The target is a thioesterase from Mycobacteriales.

Target sequence: MTVVPVVRSAEPGRVVMSSPKWPGVHNHIGTFHAIAMCNIAEAAMGVLMEVTVQPSHQWIPKGMAVDYLAKAPSSLTATATIEPIDFGTISDGTDVVVTVSITDKNGNEVVNARITTWVRPKN

Starting binder sequence: SDEDERMQRLNLRVAMTTLREVMPGMSLRERRAVYAFVRELYKGFDPEIARDFFDELARLVEADQ

Predicted complex (target, then binder):
Amino acid sequence: MTVVPVVRSAEPGRVVMSSPKWPGVHNHIGTFHAIAMCNIAEAAMGVLMEVTVQPSHQWIPKGMAVDYLAKAPSSLTATATIEPIDFGTISDGTDVVVTVSITDKNGNEVVNARITTWVRPKN
Amino acid sequence: SDEDERMQRLNLRVAMTTLREVMPGMSLRERRAVYAFVRELYKGFDPEIARDFFDELARLVEADQ
Repeated sequence: MTVVPVVRSAEPGRVVMSSPKWPGVHNHIGTFHAIAMCNIAEAAMGVLMEVTVQPSHQWIPKGMAVDYLAKAPSSLTATATIEPIDFGTISDGTDVVVTVSITDKNGNEVVNARITTWVRPKN
Repeated sequence: SDEDERMQRLNLRVAMTTLREVMPGMSLRERRAVYAFVRELYKGFDPEIARDFFDELARLVEADQ
């Protein structure tokens, strides 16, 4: 069980979070549950959108698609990215997709998630 | 630095959000172990930045279920 994710880097368009194993309290042999993977992906997306979306705009999540690609060992890295976007071109609302890749300690992708958000001007 | 302070504040906010979600499902002993772990995890953080976080975490750890 992973208790606290750690933000390793956070800049517009890219966020890296790690999910270290909980030392000394639980010794889990096996894999993270599917729901935990979704929570990690959503957390990484949330931080990404917070640091990426300009103050003139707001966003809400709309949906998530998740591929479970391999067994998930105890330590993980989540990398959330977005394609470059000119918020000045968004005058109504548009879908913006965040990709979250979750990798194991060896860099093998264990989850790929695509989270659709809806971005629009605050006014 | 300003970047270090920004990262520390971001990490503390993310941690508090997660901890508020998971702490109600833990025994008192587990919550105290989490406190010690988090204290060690963020021991290098600026005490002025982290003070309110650890004060609130201590309250969350000792709260009645």

All structures, and all judgements of whether a substitution strengthens, weakens or preserves binding, are computed rather than measured.

Against the parent (the best design so far, here the starting binder), M7Y+R13M+M26F likely loses heavily on binding. In the parent, Met7 of the first helix lies against the target's Val7 and Ser9, Arg13 forms a salt bridge with the target's Glu50, and the loop residue Met26 rests on the target's Val3. The mutant cannot be placed reliably on the target, so its contacts are unknown. Methionine cannot replace the salt bridge, and rigid rings may fit poorly where flexible methionines sat, but these effects cannot be separated.

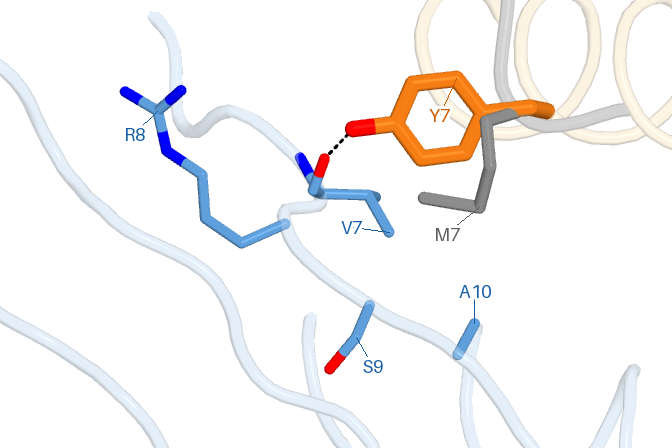
M7Y near the target's Val7, Arg8, Ser9 and Ala10, with the old side chain in gray, the new one in orange and target residues in blue. Each close-up shows one of several predicted models, with close polar atoms joined by dashes; the text counts only contacts that most of the models share.

With V22A included, the binder is predicted to outbind the parent. Val22, late in the first helix, only grazes the target's Val3, and Ala22 makes an equally slight contact with the target's Thr2. These contacts do not explain the gain. Alanine suits a helix better than the β-branched valine, and its small size may let the target's N-terminal segment settle more easily. V22A is carried forward.

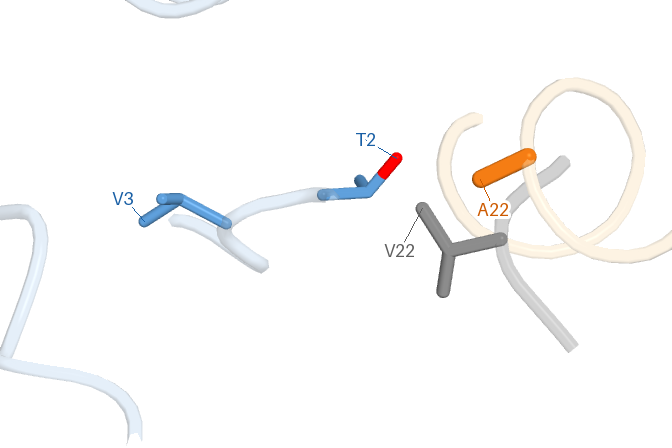
V22A beside the target's Thr2 and Val3.

The modelled engagement of E21S+R29S with the target is comparable to the parent's. Glu21 in the first helix and Arg29 in the second make no lasting contact with the target, and neither do the serines that replace them. This pair of charges appears dispensable, but removing it brings no advantage, and the parent is retained.

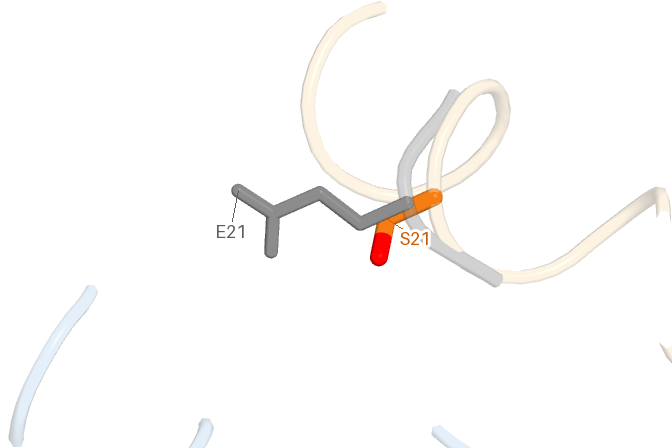
E21S, with no target residue close enough to be drawn.

Predicted affinity after N11W+L19A+F37Y is sharply reduced. In the parent's first helix, Asn11 lies against the target's Val7 and hydrogen bonds to its backbone, while Leu19 contacts the target's Val4. Phe37, in the second helix, meets the target's Trp22 and Pro23. No dependable bound structure emerges for the mutant. Tryptophan is probably too bulky to reproduce the asparagine's bond, alanine shortens a nonpolar contact, and tyrosine brings a hydroxyl to a nonpolar surface; any of these could contribute.

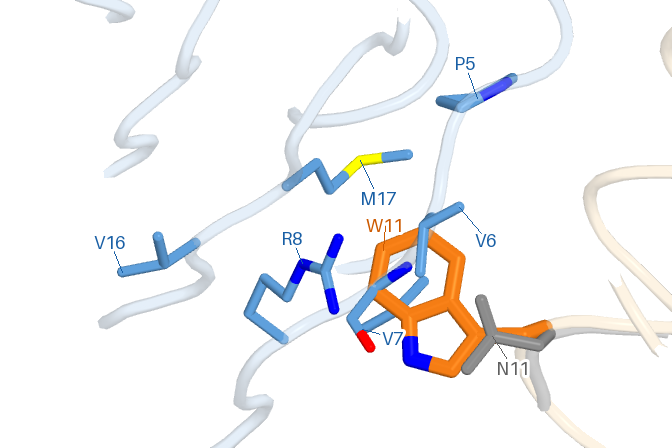
N11W, with the mutant laid onto the parent's pose, near the target's Pro5, Val6, Val7 and Arg8.

With T18A+A33S, computed binding improves. Ala18 in the first helix keeps the contact that threonine made with the target's Pro5. In the second helix, Ala33 had no persistent partner, whereas Ser33 reaches the target's Trp22. The binder's Val14 also gains a contact with the target's Val7. A smaller residue at 18 may let the helix sit closer while serine extends the interface, although the credit cannot be divided. Both substitutions join the parent.

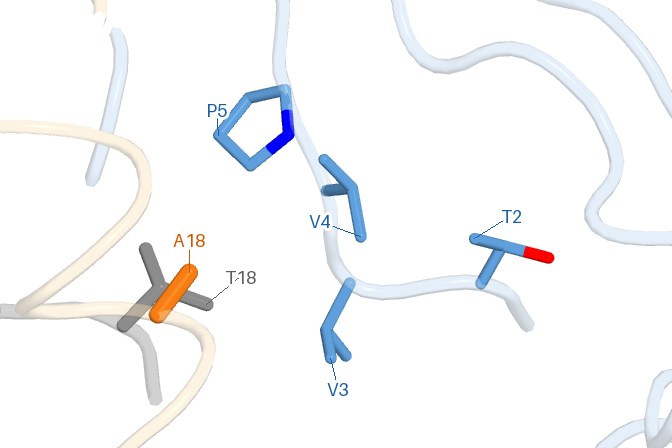
T18A alongside the target's Thr2, Val3, Val4 and Pro5.

The predicted effect of V14S+A22G+E30N on binding is negative. The binder's Val14 fits against the target's Pro5 and Val7, but Ser14 merely brushes Pro5, Met17 and Val47, and the binder's Leu10 loses its hold on Val7. Gly22 trades alanine's contact with the target's Val3 for a backbone hydrogen bond to Thr2, and Asn30 gives up glutamate's slight contact with the target's Trp22. Putting a small polar group in a nonpolar cluster is a plausible cause, though glycine may also loosen the helix.

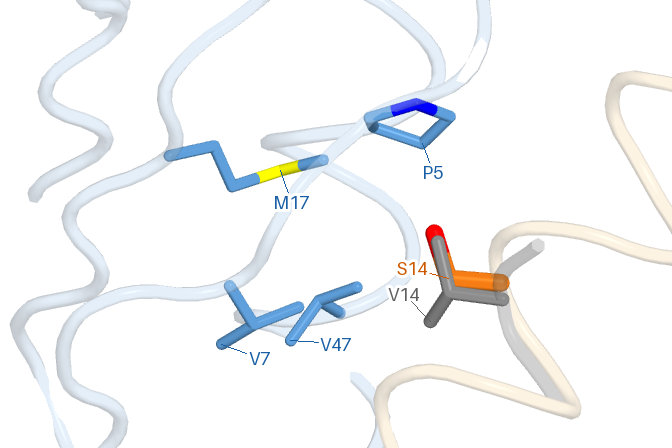
V14S among the target's Pro5, Val7, Met17 and Val47.

Against the parent, V38N likely loses on binding. Val38 in the second helix sits against the target's Val4, which Asn38 hardly reaches. Elsewhere, the binder's Phe37 gains a contact with the target's Pro20, and the binder's Arg6 loses its hydrogen bond to the backbone of the target's Ala10. Since this is a single substitution, the loss traces to position 38, probably because a polar amide is a poor neighbour for a valine side chain.

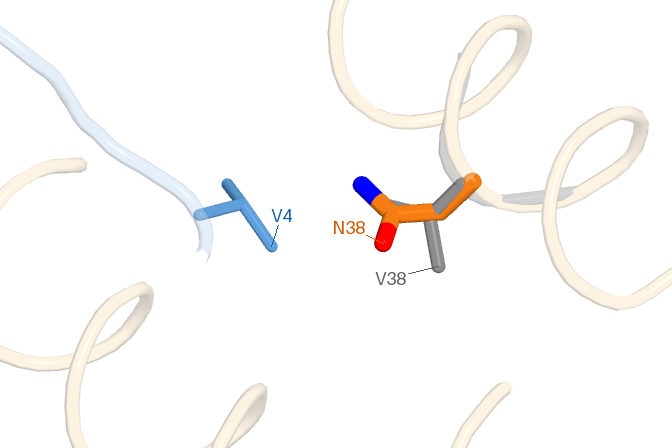
V38N next to the target's Val4.

Carrying G25S+V34L+Y42F, the binder is expected to outbind the parent. Position 25, at the end of the first helix, stays clear of the target. In the second helix, Leu34 keeps valine's contact with the target's Trp22, and Phe42 lightly touches the target's Val4 and Val6, as tyrosine did, though no longer Pro5. The larger changes involve other binder residues: Phe37 gains the target's Pro20 and Lys21, Leu41 gains Pro20, and Leu19 loses the target's Val4. The second helix seems to settle more fully against the loop bearing Trp22. No one substitution can be credited, and all three are carried forward.

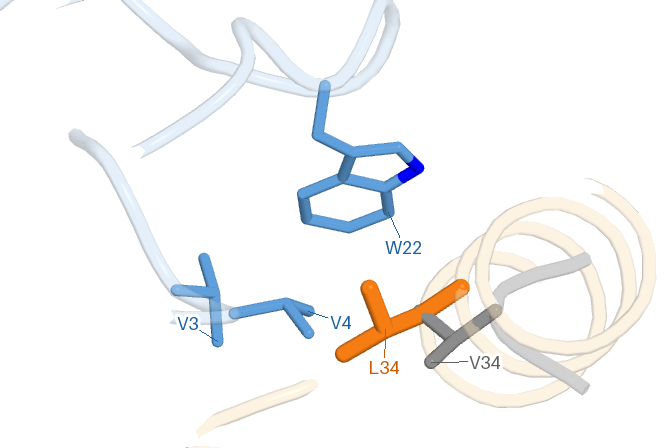
V34L near the target's Val3, Val4 and Trp22.

Target engagement by M23I+A58R is predicted to be comparable to the parent's. Neither position 23 in the first helix nor position 58 in the third holds a contact with the target, before or after. The added branching and charge thus have no evident partner to act on, and the parent stands.

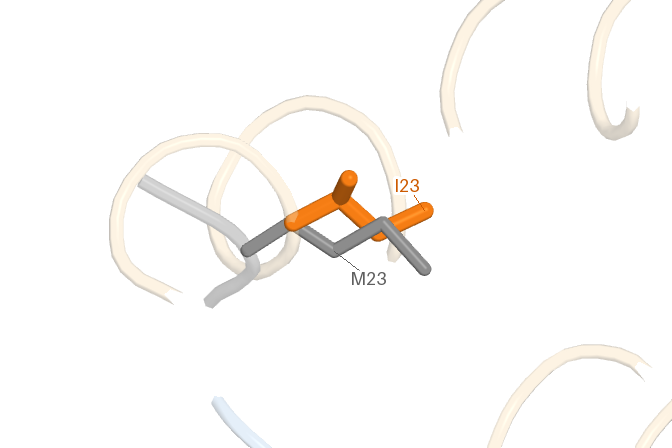
M23I, with no target residue within drawing range.

Computed affinity after D2E+R32E+D64P is essentially unchanged. Position 2 begins the first helix, position 32 lies in the second, and position 64 is in the tail; none engages the target in either design. Even a charge reversal and a proline appear tolerated away from the interface. The substitutions are not retained.

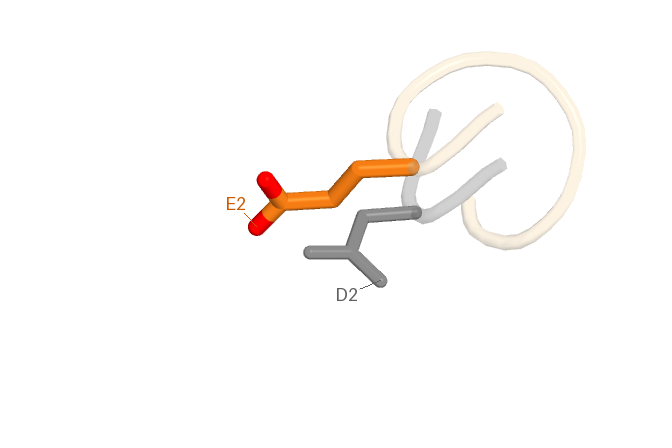
D2E, which has no target residue near enough to show.

With F42T, predicted binding suffers. Phe42 only skims the target's Val4 and Val6, but Thr42 has no stable contact at all, and the neighbouring Leu41 of the binder loses Val6. The ring may matter less for its direct contacts than for supporting the second helix in its binding position, a role that the small, β-branched threonine would fill poorly.

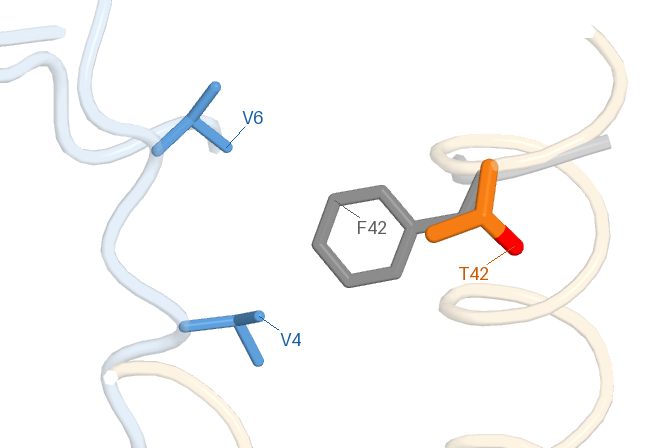
F42T near the target's Val4 and Val6.

The modelled effect of A15R+F37R on binding is strongly negative. In the first helix, Arg15 turns alanine's slight contact with the target's Val4 and Pro5 into a firmer one and hydrogen bonds to the Pro5 backbone. Phe37, however, spans the target's Val4, Pro20, Lys21, Trp22 and Pro23, whereas Arg37 meets only Val3. The whole binder shifts. Its Arg6, Val14 and Ala18 find the target's Val51, Met17 and Trp22, respectively, while its Leu10 loses Val7 and its Leu41 loses Val6 and Pro20. Placing a charge on a largely nonpolar patch is the likeliest cause, although Arg15 could also drive the shift. New contacts need not compensate for those they displace.

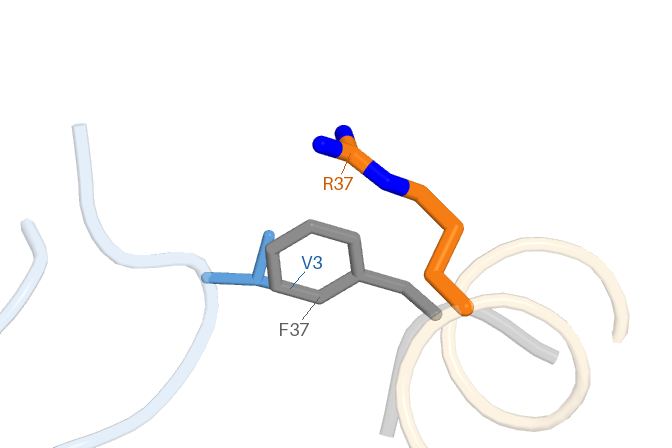
F37R near the target's Val3, with the parent laid onto the mutant's pose.

Against the parent, E5D+L41I+D55R likely ties on binding. Positions 5 and 55, in the first and third helices, remain out of contact with the target. Leu41 lies against the target's Val4, Val6 and Pro20, while Ile41 keeps only Val4. A nonpolar side chain against Val4 may be enough here, which also suggests that losing the contact between Leu41 and Val6 does not by itself explain the F42T result. The parent is kept.

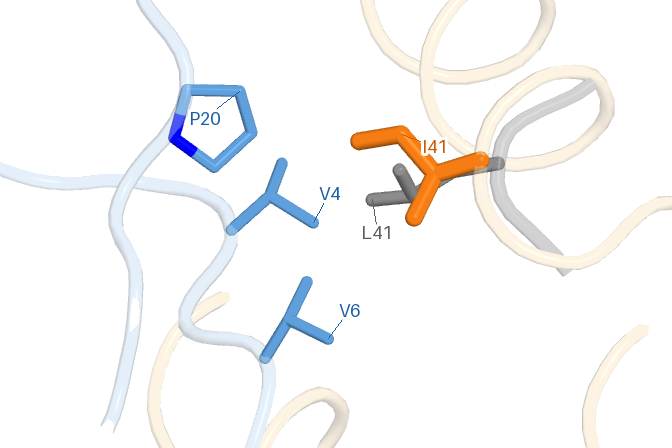
L41I among the target's Val4, Val6 and Pro20.

With R13Y in place, the binder is predicted to underperform the parent. The salt bridge from Arg13 to the target's Glu50 disappears, and Tyr13 finds no regular partner. The binder's Phe37 also loses the target's Lys21. Both tyrosine here and methionine in the earlier triple mutant remove the positive charge, which suggests that the pairing with Glu50 contributes to binding.

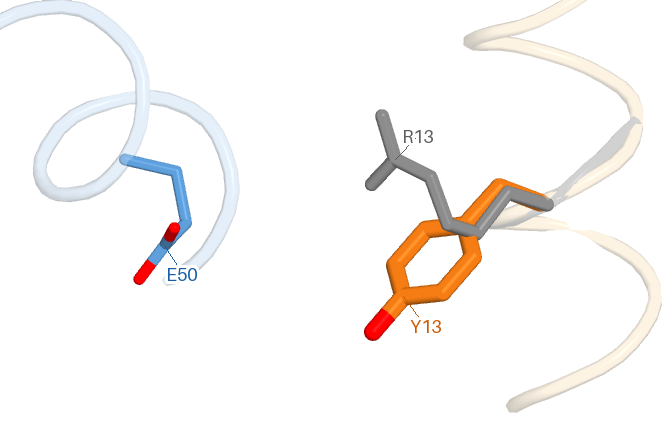
R13Y and the target's Glu50.

For D2E+L41I, modelled engagement of the target is comparable to the parent's. Position 2 again has no target partner, and Ile41 again keeps the target's Val4 while giving up Val6 and Pro20. The same result with a different accompanying substitution strengthens the inference that position 41 accepts either isomer. Leucine stays in the parent.

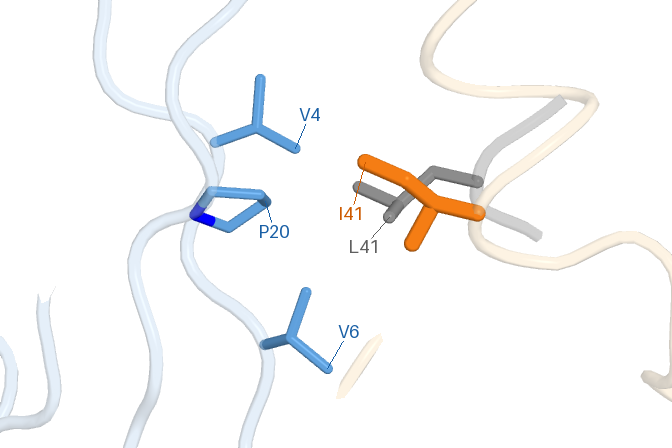
L41I beside the target's Val4, Val6 and Pro20.

Expected affinity after S33W+L34Y+F37M is reduced. All three positions face the target's Trp22 from the second helix. Ser33 hydrogen bonds to it in the parent; Trp33 instead lies across the target's Trp22, Pro23 and Gly24. Tyr34 keeps leucine's contact with Trp22 and adds a hydrogen bond to the backbone of the target's Thr2. Met37 retains Trp22 and Pro23 but gives up Val4, Pro20 and Lys21. Elsewhere in the binder, Leu19 regains the target's Val4, but Ala18 loses Pro5, Met26 loses Trp22 and Leu41 loses Pro20. The two new rings may crowd the site while methionine covers less of it than phenylalanine, though their shares are unresolved.

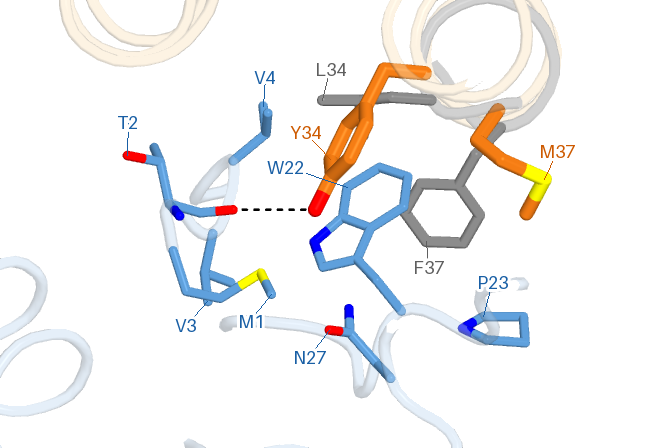
F37M and L34Y near the target's Thr2, Val3, Val4, Trp22 and Pro23.

With V38I+F42M, computed binding suffers badly. Ile38 presses more fully against the target's Val4 than valine does in the present parent, but the binder's Phe37 loses Val4, and Met42 lacks phenylalanine's light contacts with the target's Val4 and Val6. These modest changes do not account for so large a loss. Isoleucine may displace Val4 from Phe37, and methionine, like threonine, may fail to supply the support of a ring at position 42.

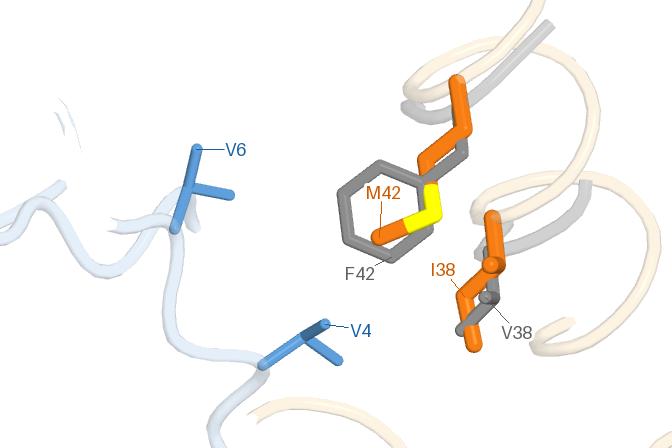
V38I and F42M near the target's Val4 and Val6.

The predicted effect of T17R on binding is neutral. Thr17 in the first helix makes no sustained contact with the target, and Arg17 comes only marginally within reach of the target's Glu50. The binder's Arg13 already pairs with that carboxylate, so a second, loosely placed positive charge probably has little to add. The parent is unchanged.

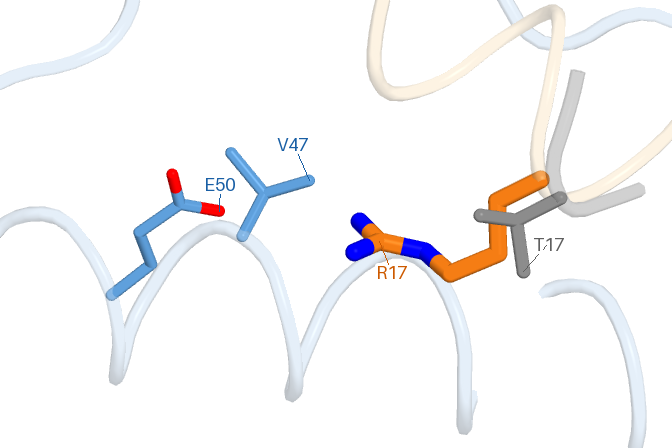
T17R near the target's Val47 and Glu50.

The best design overall is therefore T18A+V22A+G25S+A33S+V34L+Y42F. It is predicted to bind far better than the starting binder, and its interface is modelled with confidence.

Final binder sequence: SDEDERMQRLNLRVAMTALREAMPSMSLRERRSLYAFVRELFKGFDPEIARDFFDELARLVEADQ

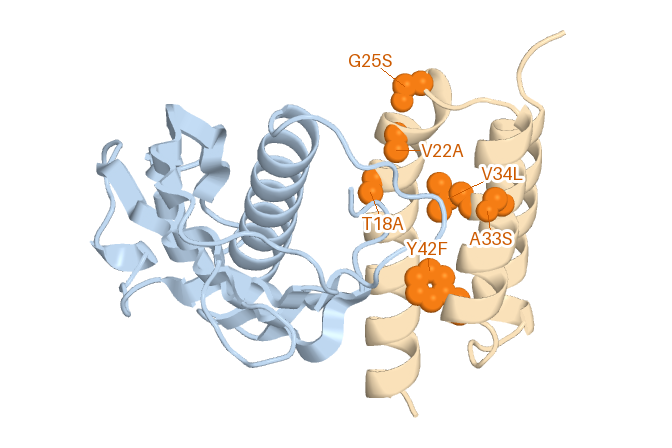
The whole final complex, with the target in pale blue, the binder in pale orange and side chains that differ from the start as orange spheres.

The predictions favor a mostly nonpolar interface built from two binder helices. On the first, Met7, Leu10, Val14 and Ala18 cover the target's Pro5, Val7, Ser9 and Val47. Two polar residues complete this face: Asn11, whose amide bonds to the backbone of the target's Val7, and Arg13, whose charge pairs with Glu50. Small size is favored at binder position 22, where alanine improves on valine.

On the second helix, the predictions favor phenylalanine at 37, spanning the target's Val4 and its loop from Pro20 to Pro23, although every replacement there came with other substitutions. The target's Trp22 is best served, among the designs compared, by a small hydrogen-bonding serine at 33, with Leu34 and the loop residue Met26 alongside. Position 38 does best with valine, 41 accepts leucine or isoleucine, and 42 favors an aromatic ring despite its slight contact.

The substitutions to avoid, on these predictions, are those that put polar or charged groups into the nonpolar contacts at 14, 37 or 38, remove the charge at 13 or the ring at 42, or introduce large rings at 7, 11, 33 or 34. Of these, only the losses at 13, 38 and 42 are seen with single substitutions. Changes confined to positions away from the target leave predicted binding about the same.